Q: The target is an ester cyclase from Geminicoccus: MLSTLETWARRVWAERDPIAIHELSASDIRMHGLGPQPLVGPDAYQAFHQQVCHLFVETRLVVHNHLEQGEWLAARCTFVGRTADGREASAEGAVFARIADGKVLEGYNYFDLIGMFTQLGQLPADTLECCMNGQGVGGNG

The starting minibinder has 68 residues: SGSMAEEFRAAIRRIEAGDPEDAELLEQLAVDLYVAIRAAGGDDELLERVRRLQRRWYAEYQRQVAAQ

Where do they meet?

A: Binder helix 2 lies against target Pro18, Ile19 and His22, while helix 3 reaches target Glu15, Asp17 and Ile19. All structures and outcomes here come from comparing computed models, not from measurement.

Q: The first round puts arginine in place of binder Gln62, which has no stable target contact. This swap would impair recognition. True?

A: Not true; predicted recognition improves, and this becomes the parent sequence. Arg62 forms a salt bridge with target Glu58 and hydrogen-bonds to the Val57 backbone, apparently outweighing repulsion from target Arg16.

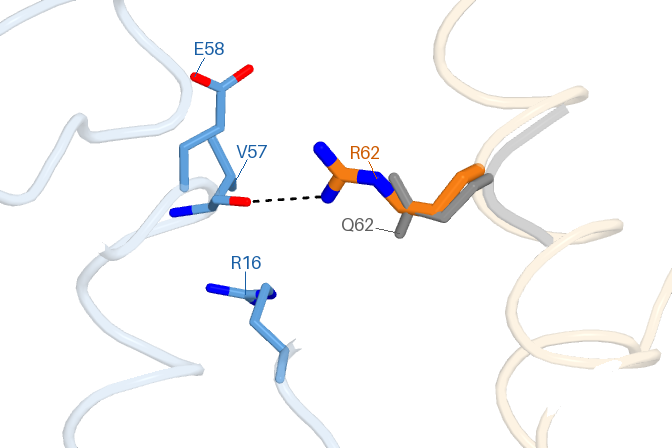
Arginine (orange) in place of Gln62 (gray), with target Arg16, Val57 and Glu58 (blue). Here and below, any dashes link polar atoms that lie close in one sampled model; a bond that most other predictions lack is treated as absent in the text.

Q: Next come glutamate in place of Asp22, arginine in place of Glu27 and histidine in place of Gln54. Binder Asp22 has no regular partner, Glu27 grazes target Pro18, and Gln54 hydrogen-bonds to target Asp17 and rests against Ile19. Does binding change at all?

A: Yes, it is predicted to weaken sharply, leaving no reliable bound arrangement. No single swap can be blamed.

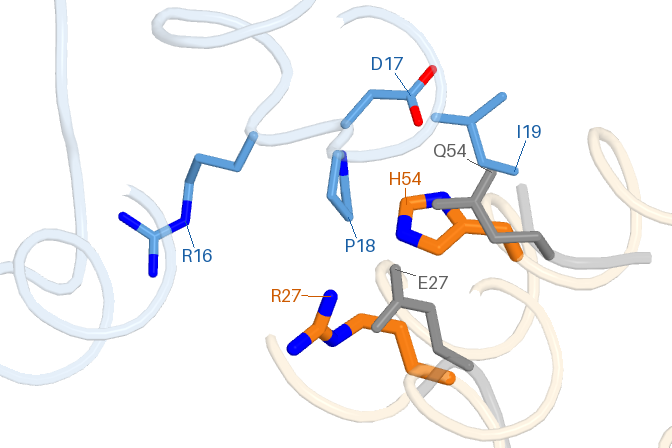
Histidine in place of Gln54 and arginine in place of Glu27, with target Asp17, Pro18 and Ile19.

Q: Would you expect tyrosine in place of Gln54 alone, beside target Asp17 and Ile19, to help?

A: No, it should greatly hinder engagement. The binder finds no clear placement, perhaps because a bulky ring cannot fit where glutamine's amide sits.

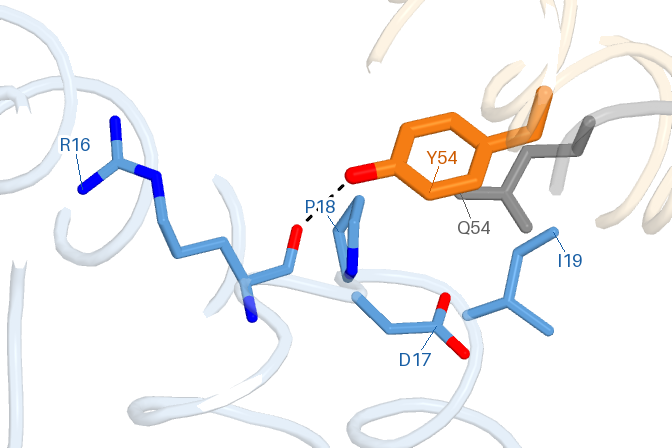
Tyrosine in place of Gln54, with target Asp17 and Ile19.

Q: Pair that swap with lysine in place of Arg38, which hydrogen-bonds to the target's His22 backbone and leans on Glu23. Better or worse than the parent sequence?

A: Far worse in the prediction, with docking uncertain. Tyrosine does that alone, so this says little about lysine.

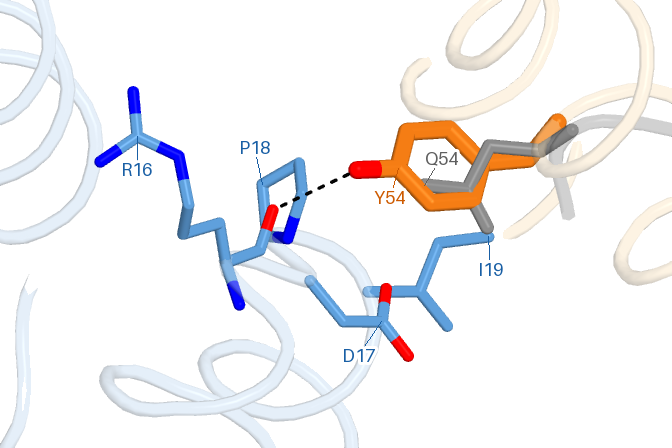
Tyrosine in place of Gln54, with target Arg16 through Ile19.

Q: I'm considering phenylalanine in place of Tyr34 and arginine in place of Ala36, on helix 2. Tyr34 touches target Ile19 and hydrogen-bonds to Glu23; binder Ala36 has no lasting contact. Worth it?

A: Probably, yes. A gain is predicted, and both carry forward. Phe34 lies against target Ile19 and Glu23 without the hydrogen bond, suggesting the hydroxyl is dispensable. Arg36 finds no partner, so the contacts leave the gain unexplained.

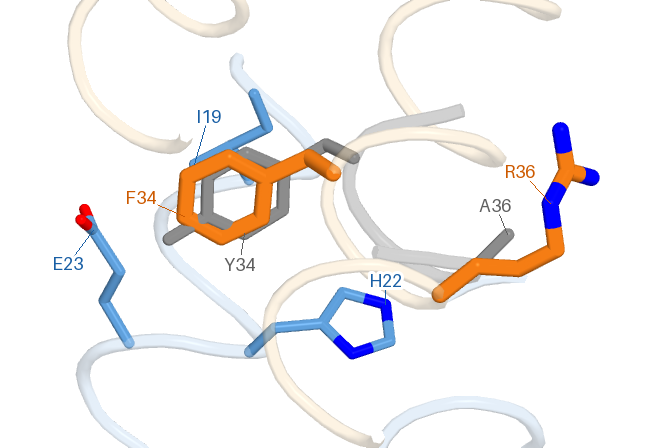
Phenylalanine in place of Tyr34 and arginine in place of Ala36, with target Ile19, His22 and Glu23.

Q: Binder Val31 nestles against target Pro18 and Ile19. What is predicted for serine in its place?

A: Decline. It is steep, with no dependable complex. Small, polar serine probably covers that hydrophobic patch poorly.

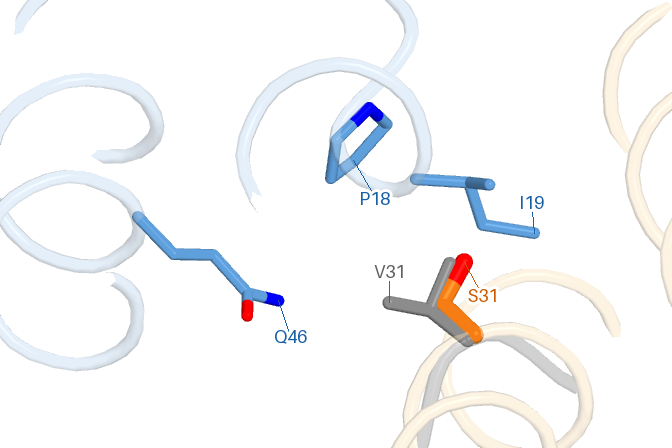
Serine in place of Val31, overlaid on the parent's pose, with target Pro18, Ile19 and Gln46.

Q: Take leucine in place of Ala11, tyrosine in place of Glu24 and tyrosine in place of Phe34. Only Phe34 has steady partners, target Ile19 and Glu23. Recognition would suffer. True?

A: True, predicted recognition suffers badly, and placement is unresolved. Earlier designs dock with Tyr34, so the other swaps probably contribute.

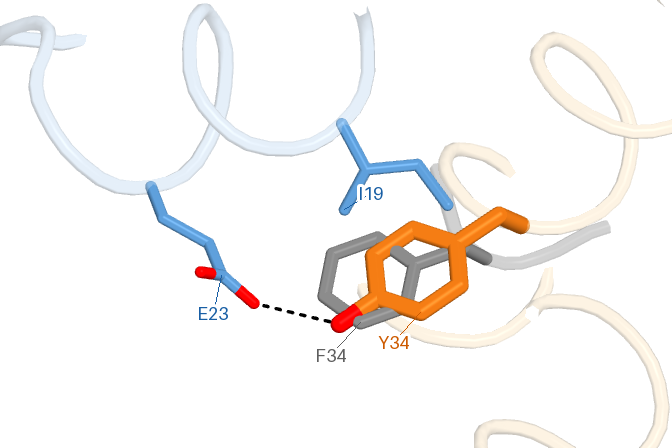
Tyrosine in place of Phe34, with target Ile19 and Glu23.

Q: Now leucine in place of Val35, valine in place of Arg51 and lysine in place of Arg55. Val35 touches target His22; the arginines form salt bridges with target Glu23 and Asp17, respectively. Any effect on binding?

A: Yes, modelled binding weakens greatly, with no convincing fit. Disturbed salt bridges could be responsible, as could crowding by leucine.

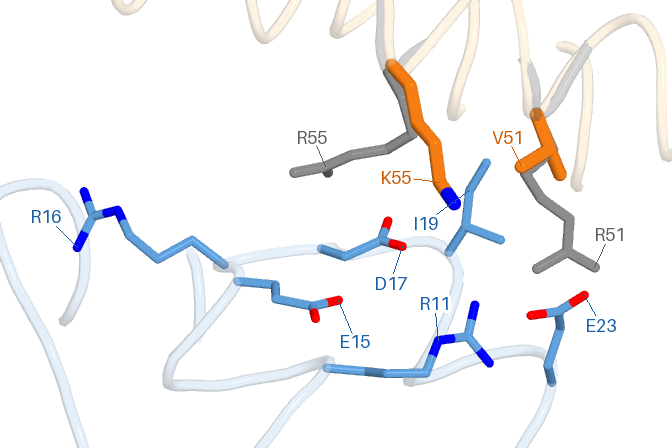
Lysine in place of Arg55 and valine in place of Arg51, overlaid on the parent's pose, with target Asp17 and Glu23.

Q: Besides pairing with target Asp17, binder Arg55 hydrogen-bonds to the target's Glu15 backbone. Would tyrosine in its place help?

A: No, it should hinder engagement severely. No clear complex emerges, plausibly because tyrosine lacks arginine's charge and multiple hydrogen-bond donors.

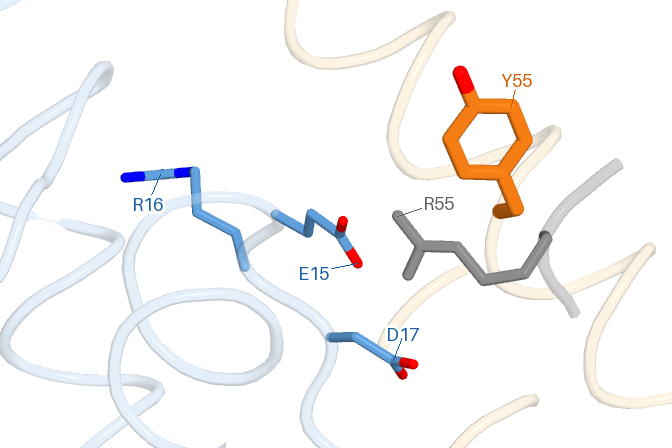
Tyrosine in place of Arg55, with target Glu15, Arg16 and Asp17.

Q: Combine that swap with histidine in place of Arg38 and glutamate in place of Arg51, whose partners are target His22 and Glu23, respectively. Better or worse?

A: Much worse than the parent sequence, as modelled, and not reliably docked. Tyr55 alone suffices for that, though Glu51 might also repel target Glu23.

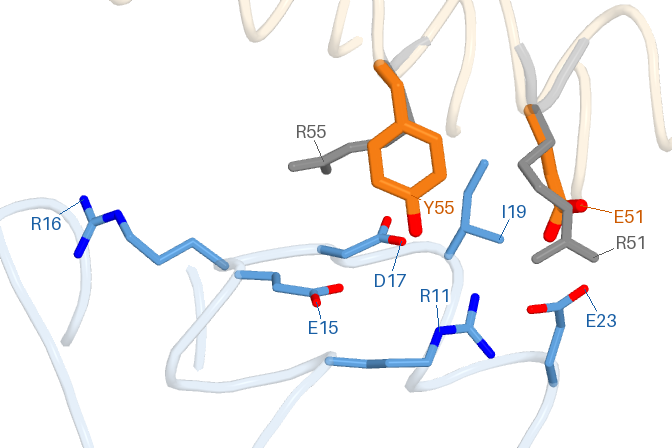
Tyrosine in place of Arg55 and glutamate in place of Arg51, overlaid on the parent's pose, with target Asp17 and Glu23.

Q: How about asparagine in place of Asp22, leucine in place of Gln28 and leucine in place of Ala66? Gln28 brushes target Gln50; the others lack steady contacts. Worthwhile?

A: Probably; stronger binding is predicted, and all three join the parent sequence. Leu66 meets target Val57, Leu28 skims target Gln46 and Gln50, and the binder's loop residue Asn22 stays unengaged. Binder Glu24 gains a hydrogen bond to target His54, and binder Arg38 settles against target Glu23. The hydrophobic contact at Leu66 may help, but its share isn't isolated.

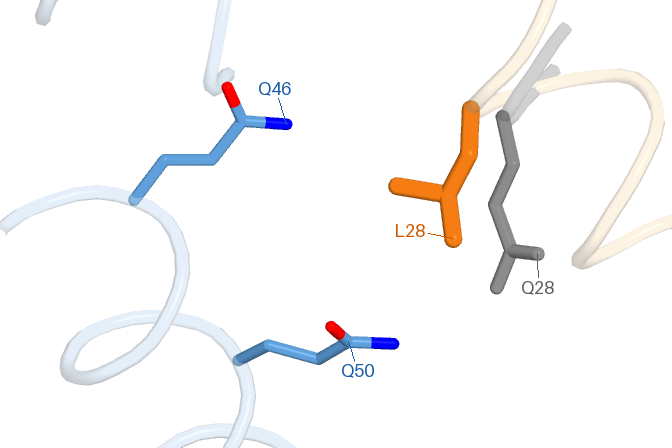
Leucine in place of Gln28, with target Gln46 and Gln50.

Q: Consider isoleucine in place of Glu24, phenylalanine in place of Leu28 and threonine in place of Tyr61. Glu24 hydrogen-bonds to target Gln50 and His54, Leu28 has those light contacts, and Tyr61 grazes target His54. The prediction?

A: Decline, and a large one. Ile24 touches target His54 and bonds to Gln50 through its own backbone, Phe28 covers target Asp43, Gln46 and Ala47, and Thr61 remains peripheral. Losing glutamate's hydrogen bonds, along with binder Arg38's bond to target His22, may outweigh the added packing.

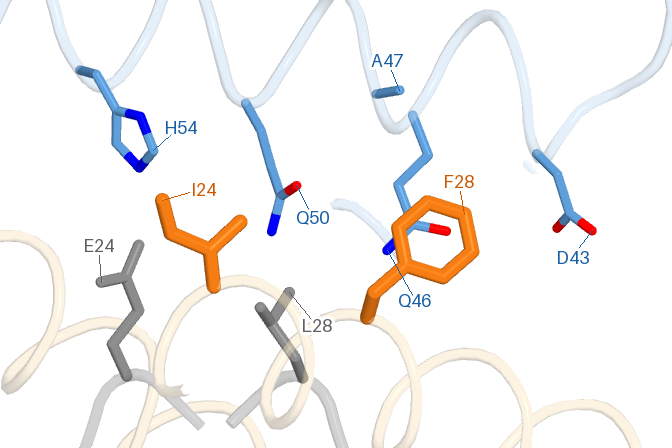
Phenylalanine in place of Leu28 and isoleucine in place of Glu24, with target Asp43, Gln46, Gln50 and His54.

Q: Try tryptophan in place of Glu24, proline in place of Arg38 and phenylalanine in place of Leu66. Their current partners include target His54, His22 and Val57, respectively. Recognition would be impaired. True?

A: True, heavily so in the prediction, with no trustworthy placement. Proline may distort helix 2, although the three effects cannot be separated.

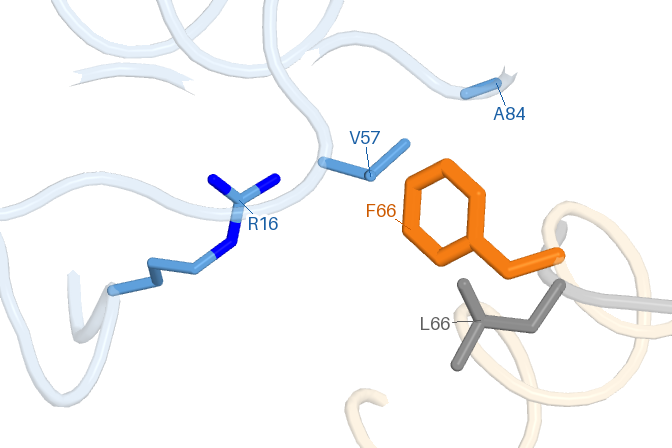
Phenylalanine in place of Leu66, overlaid on the parent's pose, with target Arg16, Val57 and Ala84.

Q: In this parent sequence, Arg55 only brushes target Glu15 and Asp17. Does aspartate in its place do anything?

A: Yes, computed binding drops sharply and docking becomes uncertain. Those two target acids would likely repel another carboxylate.

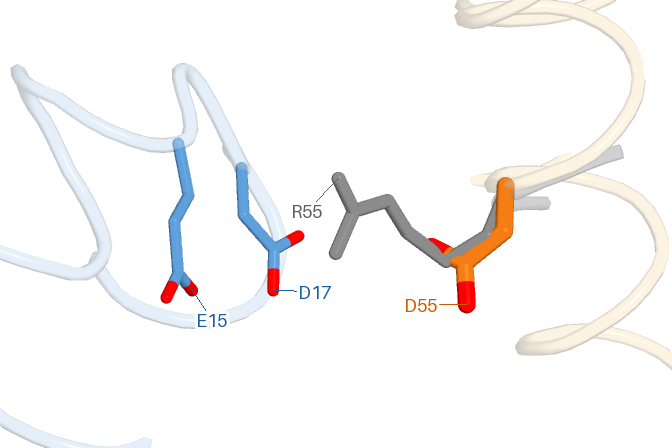
Aspartate in place of Arg55, with target Glu15 and Asp17.

Q: Would valine in place of Phe34, which lies across target Ile19 and Glu23, help engagement?

A: No, it should hinder it greatly, leaving no settled complex. Valine is hydrophobic but probably too short to replace the ring.

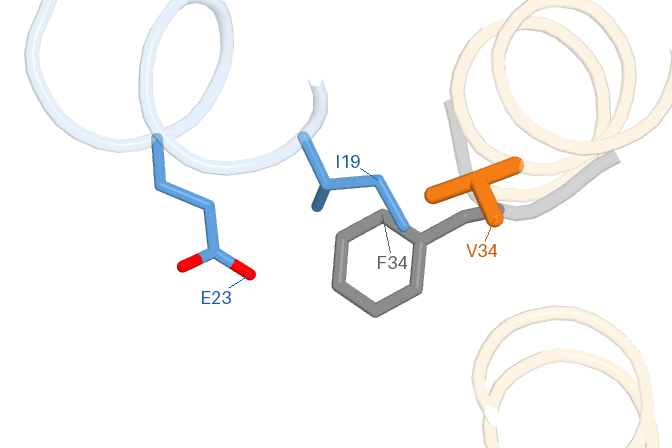
Valine in place of Phe34, with target Ile19 and Glu23.

Q: Next, valine in place of Tyr58 and phenylalanine in place of Leu66. Tyr58 rests on target Arg16 and hydrogen-bonds to it; Leu66 touches target Val57. Better or worse?

A: Far worse, by prediction. Phe66 still reaches target Val57, but Val58 loses contact. Binder Gln54 and Arg62 also lose their bonds to target Asp17 and Glu58, suggesting that the pair unsettles helix 3.

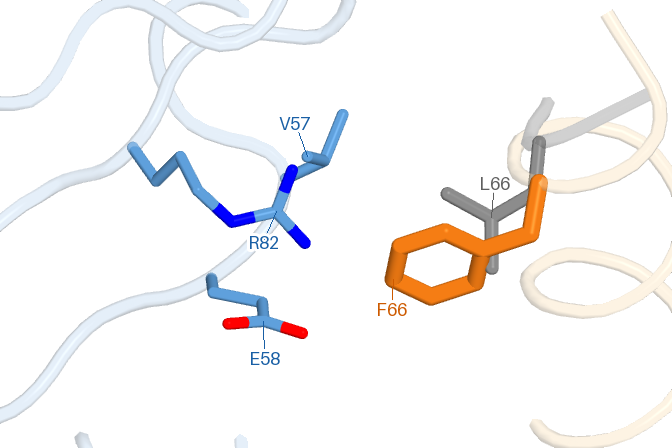
Phenylalanine in place of Leu66, with target Val57, Glu58 and Arg82.

Q: I'm weighing tyrosine in place of Leu28 and aspartate in place of Gln54. Leu28 skims target Gln46 and Gln50; Gln54 engages target Asp17 and Ile19. Worth it?

A: Probably not; binding is predicted to fall. Asp54 still touches target Ile19 but trades its hydrogen bond for likely repulsion from Asp17. Tyr28 only grazes target Gln46, and binder Leu66 leaves target Val57.

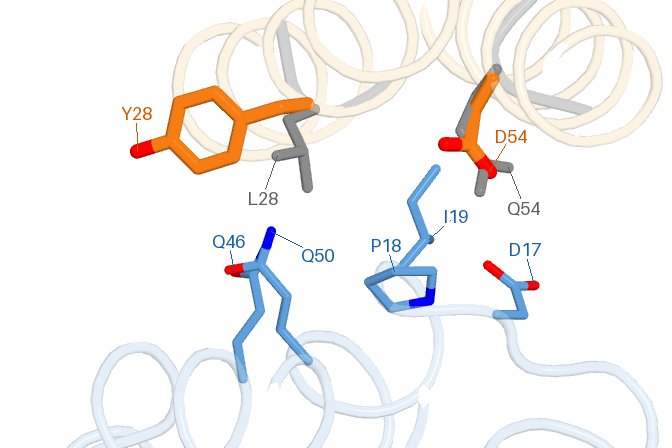
Aspartate in place of Gln54 and tyrosine in place of Leu28, with target Asp17, Ile19 and Gln46.

Q: Take histidine in place of Arg51, arginine in place of Tyr58 and asparagine in place of Tyr61. The originals respectively pair with target Glu23, hold Arg16 and brush His54. A one-word prediction?

A: Decline, by a wide margin. His51 hydrogen-bonds to target Asp17 and touches Ile19, Arg58 forms a salt bridge with target Asp17, and Asn61 has no stable partner. These contacts apparently cannot replace those lost.

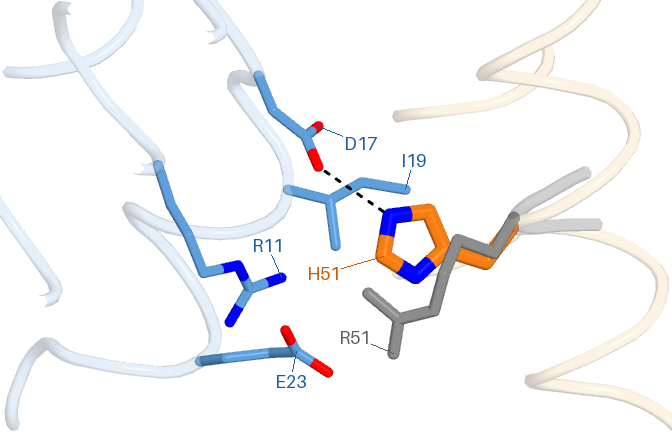
Histidine in place of Arg51, with target Arg11, Asp17, Ile19 and Glu23.

Q: Which design comes out best?

A: The one from round eleven, predicted to bind far better than the start: SGSMAEEFRAAIRRIEAGDPENAELLELLAVDLFVRIRAAGGDDELLERVRRLQRRWYAEYRRQVLAQ

It carries Asn22, Leu28, Phe34, Arg36, Arg62 and Leu66.

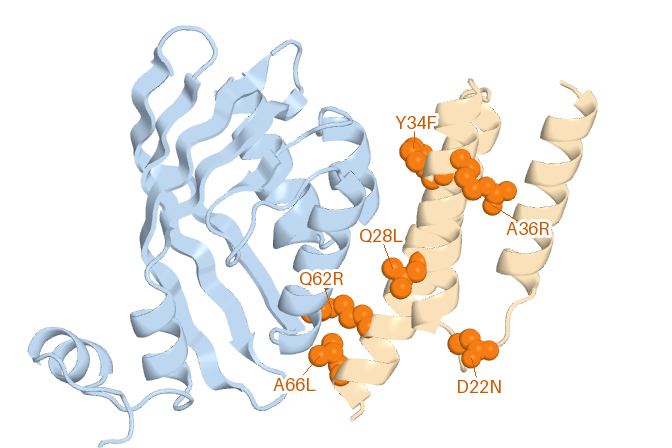
The final complex, with the target pale blue, the binder pale orange and changed side chains as orange spheres.

Q: What does this target want from a binder?

A: The predictions favor hydrophobic cover for target Pro18, Ile19 and His22, supplied by binder Val31, Val35 and a ring at position 34. Around that patch, they favor matched polar groups: binder Gln54 with target Asp17, Arg38 with the target's His22 backbone, Arg51 with target Glu23, and Arg55 near target Glu15 and Asp17.

Farther out, binder Arg62, pairing with target Glu58, gives the only gain traced to a single swap. Binder Glu24, Tyr58 and Leu66 extend the interface to target His54, Arg16 and Val57, though their support comes from combined swaps.

The predictions argue against serine at binder position 31, valine at 34, tyrosine at 54, and tyrosine or aspartate at 55. They also caution against gaining new contacts at the expense of existing hydrogen bonds and salt bridges.